Substitutions in a nanobody designed against Perkinsus profilin

The target was profilin from Perkinsus: MSWNDYISHYLLSEGKCYAGALGNSSDYKLFAAQGASSEEEGWAATFSEDFVAEVLVDEVTEQTEKVTINEATTLREAMETGTTSHGLFIGGQKYRIVKYETDFDCAGQEVICLFGALGKKGVCVINTGTMLVMGMYDEELGQTGGNCKSACAAFAEFLLQNM

The starting nanobody, numbered sequentially along its chain like the target, was: QVQLQESGGGLVQAGGSLRLSCAASGRTDSIVAMAWFRQTPGKEREFVAAIFLKGGNMLYADSVKGRLTISRGNAKNTVSLQMNVLKPDDTAVYYCAAESFSGSASIEYWGQGTQVTVSS

Here is the predicted structure of the unmutated complex.
């Protein structure tokens, strides 16, 4: 079975998430992604090459600057500190960090669990210490953040127990 | 680097049972999981069951859940597939597979397969 098969089994089966990914905790780079219909859908939902974004740098003057966004860097900042310098970007979309837990229990270990929101869409990211588990949900598809989080936790627990 | 040998296939009547076995040899210290797949002519190879050697976690395809059971065999680096209440739809070549993970990389090893035929 490929990594994509494990993503499908733990995250996509029963429609809990519409896309999922795995990454390395060492560099926060994703190495596998899967969507409901294809691997390409998974990558489109979870990853974008570097791009330029306009970010607010002075709230009083409403001045913006152009900043090059590297998504792995924004994910590293979010997972390591609970905040980001220029936003959390996943698949070219900016997510608001709505929950950051450094003591999330997974297979008897404390791991980092982060929840991001973008309207009716959300993302759960769990860092097991060696791997990142990412699940994405969409309320318009009937999915919920709670089920997405439970699926990500089950996958992370499997990885900790067997990998 | 890893060689897999399946055994236990054959002809059985519907409702009957078979037990498949697979032994791994060679550089087996890197194997994380062993699995069974099956293939019918003209179709893609389909996942049946897997067992993870460290944690003992087991995975099953929905189509076989409750009828087919993967377990460790009596010998080191051996797994078995107990097949109960067999149906004609279970007729296939059954392949043993082994997986080795190294960070983001995975390597799959495959056996040559064993035929299971379920007559009505």

All structures and outcomes described here came from computation, and none from experiment.

The first design put isoleucine in place of the binder's Val32 in CDR1, with glycine for Glu99 and arginine for Glu108 in CDR3. The starting nanobody had no reliable placement on the target, so the old residues had no assignable contacts. Predicted engagement was reduced relative to this parent, the best design so far. The variant also lacked a dependable pose and was set aside.

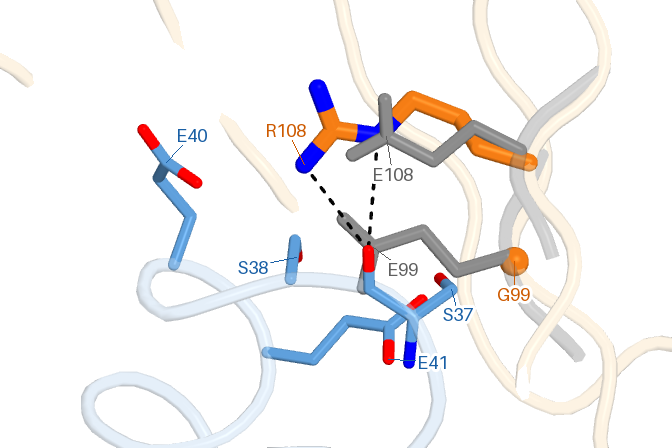
Arginine for Glu108 and glycine for Glu99 near target Ser37, Ser38, Glu40 and Glu41, with the parent laid onto the new pose (old side chains gray, new ones orange, target residues blue). Throughout, dashed lines are the polar contacts of just the one model drawn; the text counts only contacts that most of the models share.

The second design had glutamate in place of Ala105, a CDR3 residue with no established partner. Computed binding went down against the parent. The pose remained uncertain, so no contact could explain the loss.

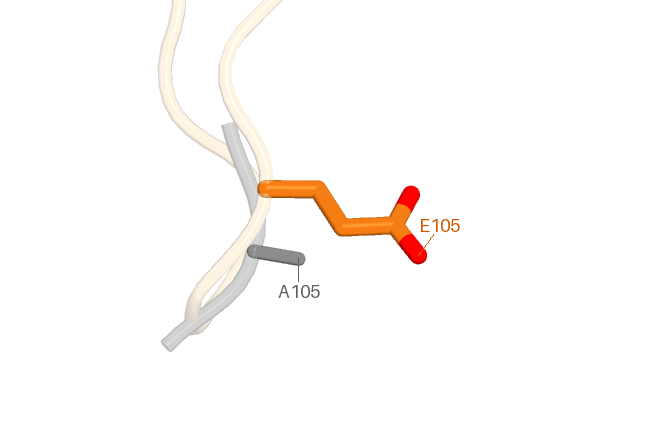
Glutamate in place of Ala105, with no target residue near enough to draw.

The third design placed phenylalanine at Lys54 and methionine at Leu59, both in CDR2 and both without known contacts. The target was predicted to find it a looser partner, and the nanobody still had no settled position.

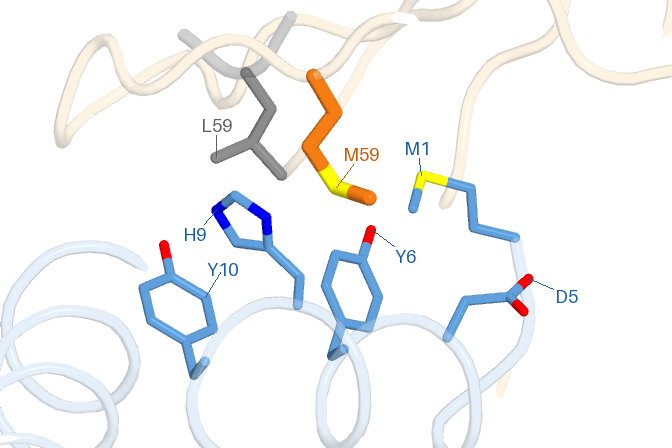
Methionine in place of Leu59, with target Met1, Asp5, Tyr6, His9 and Tyr10.

The fourth design also altered CDR2 of the unplaced parent, with tyrosine for Phe52, serine for Gly56 and arginine for Asn57. These substitutions left the expected affinity lower. Again no trustworthy complex emerged to show why.

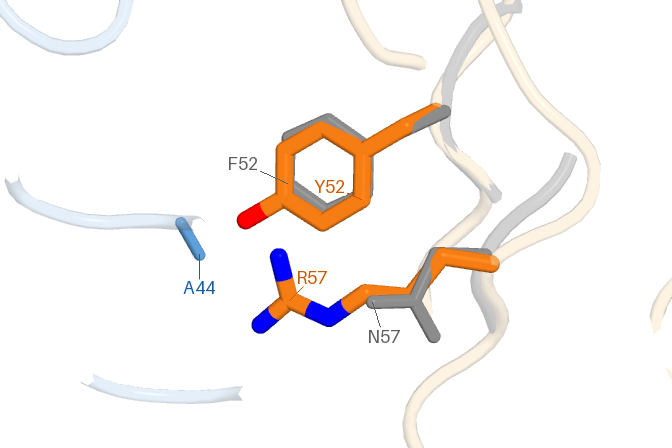
Tyrosine for Phe52 and arginine for Asn57 near target Ala44, with the parent laid onto the new pose.

The fifth design had leucine for Gly55 and proline for Gly56 in CDR2, and leucine for Phe101 in CDR3, none of which had defined contacts. Modelled engagement was reduced, the placement stayed unresolved, and the starting sequence remained the parent.

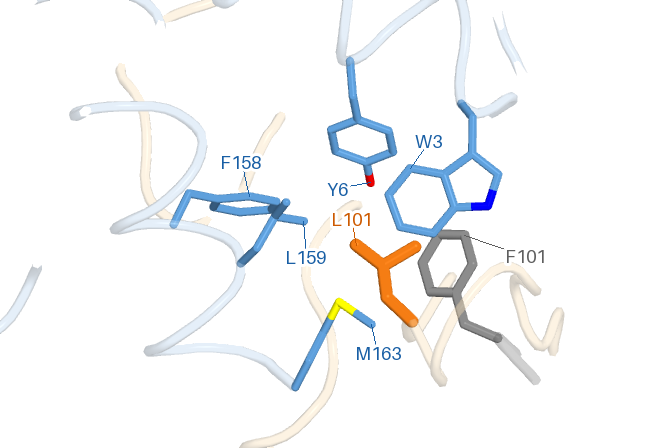
Leucine in place of Phe101, with target Trp3, Tyr6, Phe158, Leu159 and Met163.

The sixth design put threonine in place of Asn57 and asparagine in place of Glu108, whose partners were likewise unknown. Predicted binding went up, and this design became the parent. It had a defined pose against residues from both ends of the target chain. Thr57 lay against the target's Phe158 and hydrogen-bonded to its Asn162, while Asn108 grazed the target's Met1. Threonine offers a methyl group and a hydroxyl, which plausibly suited an aromatic ring beside an amide, although neither substitution was tested alone.

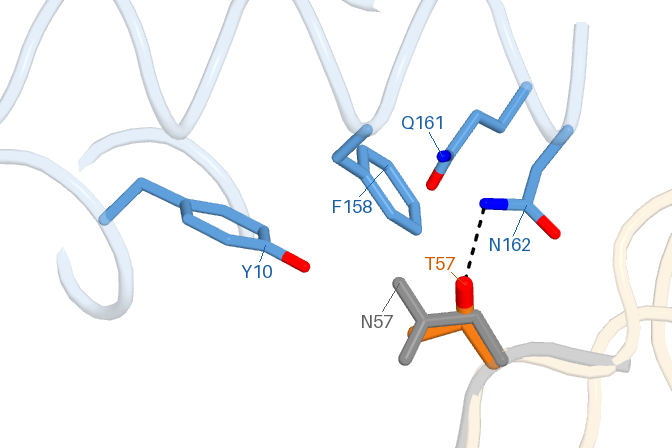
Threonine in place of Asn57, with target Tyr10, Phe158, Gln161 and Asn162.

The seventh design had leucine for Phe52, valine for Leu59 and tyrosine for Phe101. In the parent, Phe52 rested on the target's Tyr6, Phe158, Asn162 and Met163, Leu59 on its Tyr6 and His9, and Phe101 on its Trp3, Tyr6 and Met163. The result was predicted to be a far looser partner, and the defined pose was lost. Each exchange was chemically modest, but shrinking two side chains while adding a hydroxyl to a third may have spoiled a close, largely nonpolar fit.

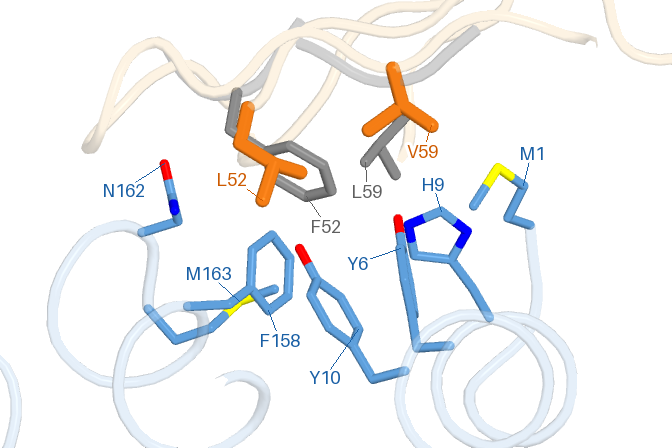
Leucine for Phe52 and valine for Leu59, laid onto the parent's pose, with target residues including Tyr6, His9, Phe158 and Asn162.

The eighth design introduced proline for Phe52, tyrosine for Ser106 in CDR3 and histidine for Asn108. Phe52 had bridged the target's Tyr6 and Phe158, Ser106 had hydrogen-bonded to the backbone of its Met1, and Asn108 had brushed that methionine. Computed affinity came out far lower, with no reliable pose. Proline removes both the aromatic ring and a backbone hydrogen-bond donor, though the bulkier residue at 106 could also have contributed.

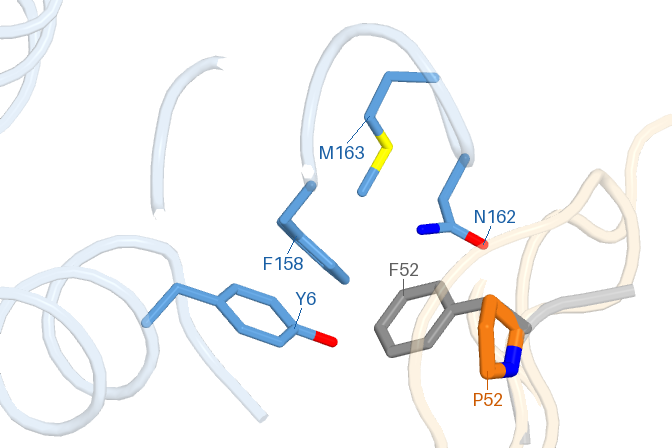
Proline in place of Phe52, laid onto the parent's pose, with target Tyr6, Phe158, Asn162 and Met163.

The ninth design carried phenylalanine for Lys54, glutamine for Gly56 and valine for Ala105. The old contacts were all faint: Lys54 with the target's Gln161, Asn162 and Met163, Gly56 with its Asn162, and Ala105 with its Trp3. Predicted engagement was greatly reduced, and the nanobody could no longer be placed. Such light contacts did not explain the size of the loss, which may have reflected crowding or altered loop shape.

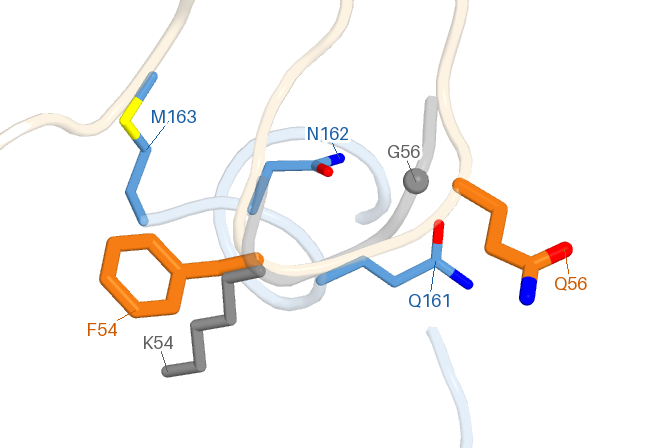
Phenylalanine for Lys54 and glutamine for Gly56, laid onto the parent's pose, with target Gln161, Asn162 and Met163.

The tenth design had tyrosine for Phe52, glycine for Ala105 and histidine for Ser106. These replaced, respectively, the ring against the target's Tyr6 and Phe158, a glancing contact with its Trp3 and a hydrogen-bond partner of its Met1. Modelled binding fell steeply against the parent, and no dependable pose remained. Glycine may have loosened CDR3, or histidine may have fitted poorly, but the effects could not be separated.

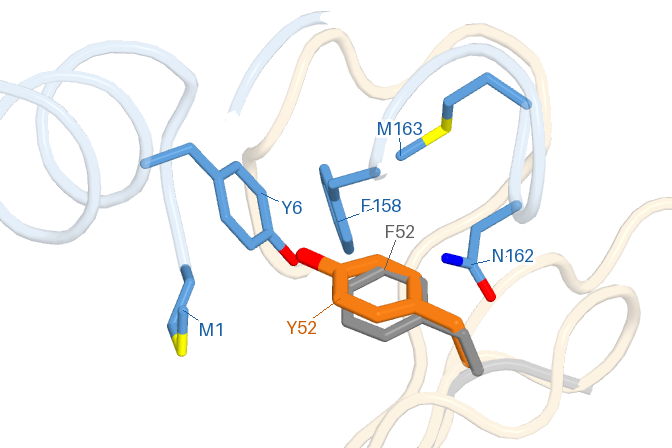
Tyrosine in place of Phe52, laid onto the parent's pose, with target Met1, Tyr6, Phe158, Asn162 and Met163.

The eleventh design changed the same residues, with the same contacts at stake, using tyrosine for Phe52, glutamate for Ala105 and valine for Ser106. The target was predicted to find it a far tighter partner, and it became the parent. Tyr52 kept the packing against the target's Tyr6, Phe158 and Asn162 and added a hydrogen bond to that Tyr6. Val106 spread over the target's Met1, Ser2, Trp3 and Tyr6. Glu105 only skimmed the target's Trp3, to which the backbone of the binder's Gly103 gained a hydrogen bond. Since the tenth design also had Tyr52, the difference between them lay at 105 and 106. Valine's compact nonpolar surface was a plausible reason, but it was not isolated.

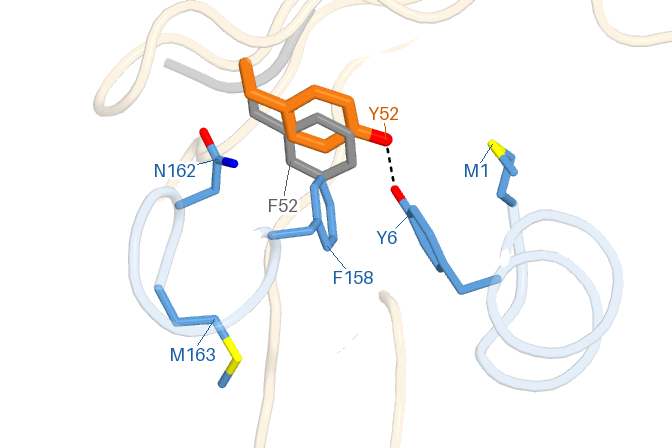
Tyrosine in place of Phe52, with target Met1, Tyr6, Phe158, Asn162 and Met163.

The twelfth design put aspartate in place of Tyr52, glutamine in place of Lys54 and threonine in place of Leu59. Alongside the contacts of Tyr52, Lys54 now hydrogen-bonded to the backbone of the target's Met163, and Leu59 lightly met its Tyr6, His9 and Tyr10. Expected affinity was left far lower, and the pose became uncertain. A short, charged aspartate was probably a poor replacement for a ring among aromatic neighbours, although the other substitutions may have shared the cost.

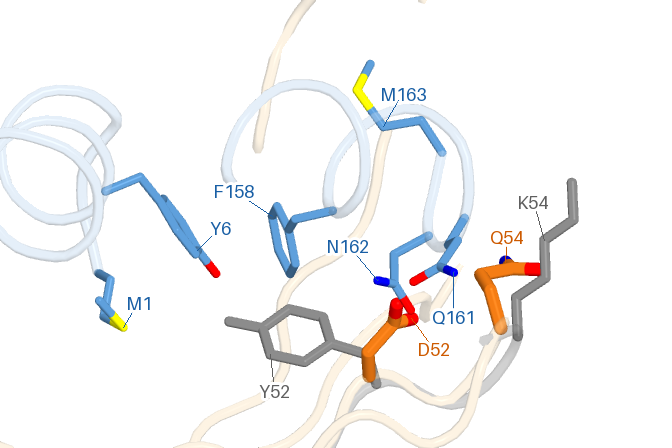
Aspartate for Tyr52 and glutamine for Lys54, laid onto the parent's pose, with target residues including Tyr6, Phe158, Asn162 and Met163.

The thirteenth design had only glycine in place of Ala33, a CDR1 residue with no persistent target contact. Computed engagement improved, and the substitution was kept. Gly33 made no steady contact either, but the binder's Phe101 gained packing against the target's Phe158, while the binder's Glu99 lost its packing against the target's Met1. The benefit was presumably indirect, with removal of a methyl group letting nearby side chains resettle.

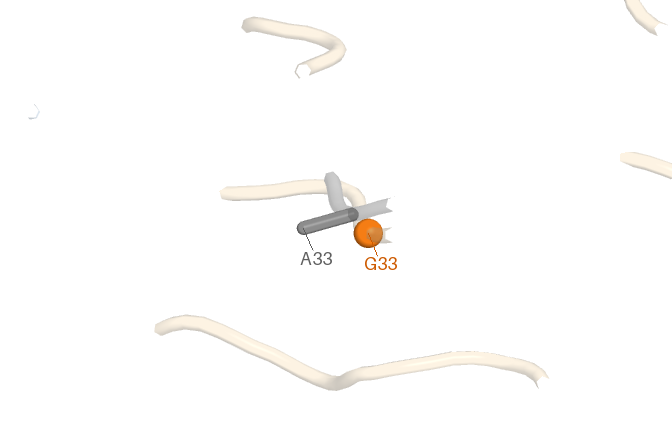
Glycine in place of Ala33, with no target residue near enough to draw.

The fourteenth design put alanine in place of Gly55, whose backbone hydrogen-bonded to the target's Asn162. Predicted binding rose, making this the parent. Ala55 retained that bond and also lay against the target's Gln161. Its methyl group apparently added a little contact surface without disturbing the loop.

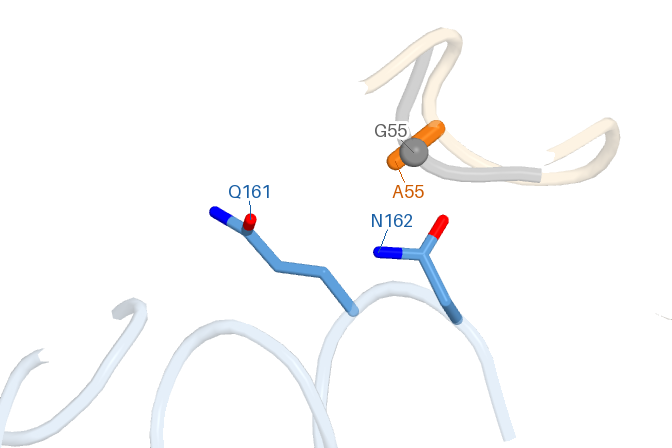
Alanine in place of Gly55, with target Gln161 and Asn162.

The fifteenth design had serine for Ala55 and tyrosine for Thr57. The old residues leaned on the target's Gln161 and Phe158, respectively, and both hydrogen-bonded to its Asn162. The modelled variant was a looser partner. Ser55 still bonded to the target's Asn162 but lost the packing on its Gln161, whereas Tyr57 kept the contact with its Phe158 but lost the hydrogen bond. Each position thus went from two roles to one, which probably accounted for the decline.

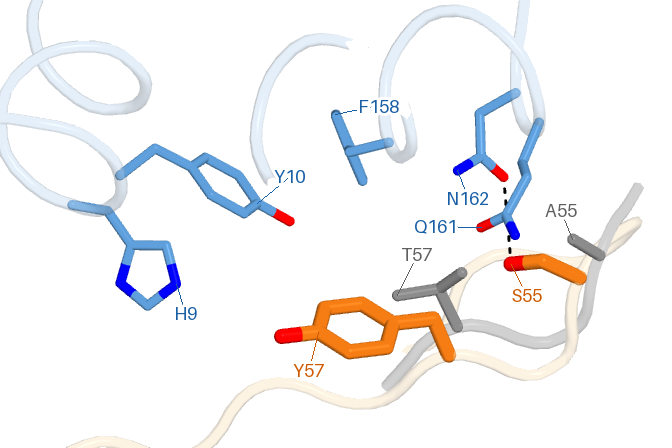
Tyrosine for Thr57 and serine for Ala55, with target His9, Tyr10, Phe158, Gln161 and Asn162.

The sixteenth design placed arginine at both Gly56 and Ser104, and histidine at Phe101. Gly56 had grazed the target's Asn162, and Phe101 had nestled among its Trp3, Tyr6, Phe158 and Met163. Ser104, in CDR3, had touched the target's Phe31 and made a backbone hydrogen bond to its Trp3. Predicted affinity ended far lower, without a reliable pose. A polar ring in a hydrophobic cluster and two long cationic side chains were all plausible causes.

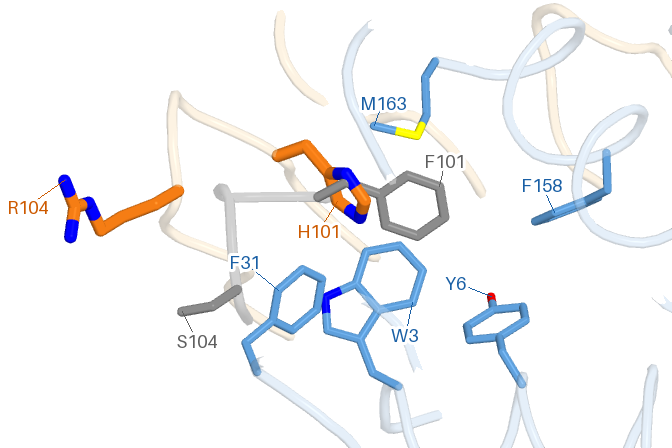
Arginine for Ser104 and histidine for Phe101, laid onto the parent's pose, with target Trp3, Tyr6, Phe31, Phe158 and Met163.

The seventeenth design returned Ala55 to glycine and had isoleucine for Glu99 and proline for Glu105. Ala55 had engaged the target's Gln161 and Asn162, Glu99 had hydrogen-bonded to its Tyr6 and the backbone of its Met1, and Glu105 had brushed its Trp3. Computed engagement was reduced, and the nanobody adopted a different pose. Gly55 had no steady contact, and Ile99 just reached the target's Leu141. Pro105 lay on the target's Tyr18 and Leu141, with a backbone hydrogen bond to its Lys121. Proline may have reshaped CDR3, while the earlier benefit of Ala55 was given up.

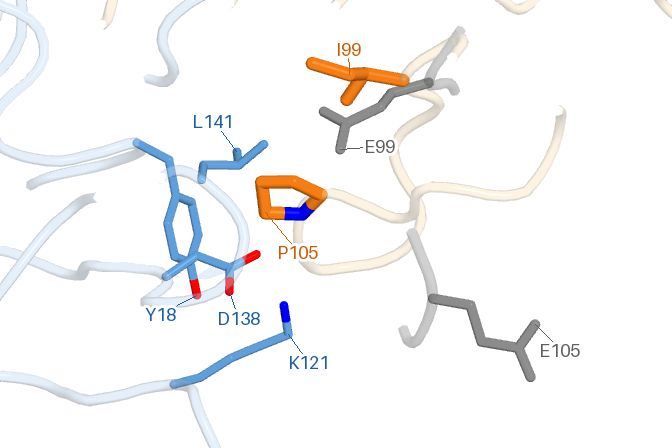
Proline for Glu105 and isoleucine for Glu99 near target Tyr18, Lys121, Asp138 and Leu141, with the parent laid onto the new pose.

The eighteenth design had asparagine for Val32, isoleucine for Glu99 and glutamate for Ser104. Val32 had scarcely met the target's Asn162, Glu99 had bonded to its Met1 and Tyr6, and Ser104 had engaged its Trp3 and Phe31. Predicted binding went up, and all three substitutions were kept. Asn32 hydrogen-bonded to the backbone of the target's Asn162. Glu104 preserved the serine's contacts and reached the target's Asn24 with a new hydrogen bond. Ile99 exchanged hydrogen bonds for packing against the target's Met1, joined there by the binder's Phe37 and Asn108. Better enclosure of that methionine and the new polar contacts may both have helped.

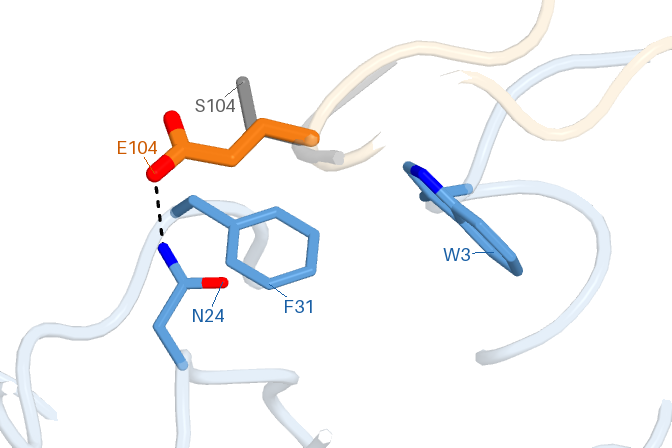
Glutamate in place of Ser104, with target Trp3, Asn24 and Phe31.

The eighteenth design was the best overall, with a confidently modelled interface and predicted binding far better than at the start. It carried Asn32, Gly33, Tyr52, Ala55, Thr57, Ile99, Glu104, Glu105, Val106 and Asn108.

Its sequence was: QVQLQESGGGLVQAGGSLRLSCAASGRTDSINGMAWFRQTPGKEREFVAAIYLKAGTMLYADSVKGRLTISRGNAKNTVSLQMNVLKPDDTAVYYCAAISFSGEEVINYWGQGTQVTVSS

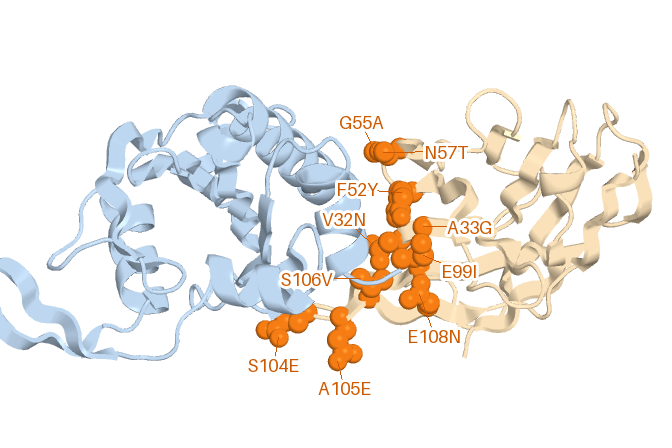
The whole final complex, with the target pale blue, the binder pale orange and side chains that differ from the start as orange spheres.

The predictions favored a binder that covered the target's Met1, Trp3, Tyr6, Phe158 and Met163 with closely fitting, largely nonpolar side chains. Aromatic rings at binder positions 52 and 101 formed the centre, with tyrosine and phenylalanine respectively in the best design. Branched aliphatic residues at 99 and 106, helped by Asn108 and the framework's Phe37 and Phe47, surrounded the target's Met1, while Leu59 rested on its His9.

Around that centre, the predictions favored hydrogen bonds, often paired with packing. Asn32, Lys54, Ala55 and Thr57 held the target's last three residues, Gly103 and Glu104 bonded through their backbones to its Trp3, and Glu104 also reached its Asn24. Glycine at 33 and alanine at 55 were the only gains shown by single substitutions. The predictions disfavored designs that removed the ring at 52, replaced Lys54, Gly56, Leu59 or Phe101, put bulky residues at 57 or 106, or introduced proline into the loops, although each of these cautions came from substitutions made in combination.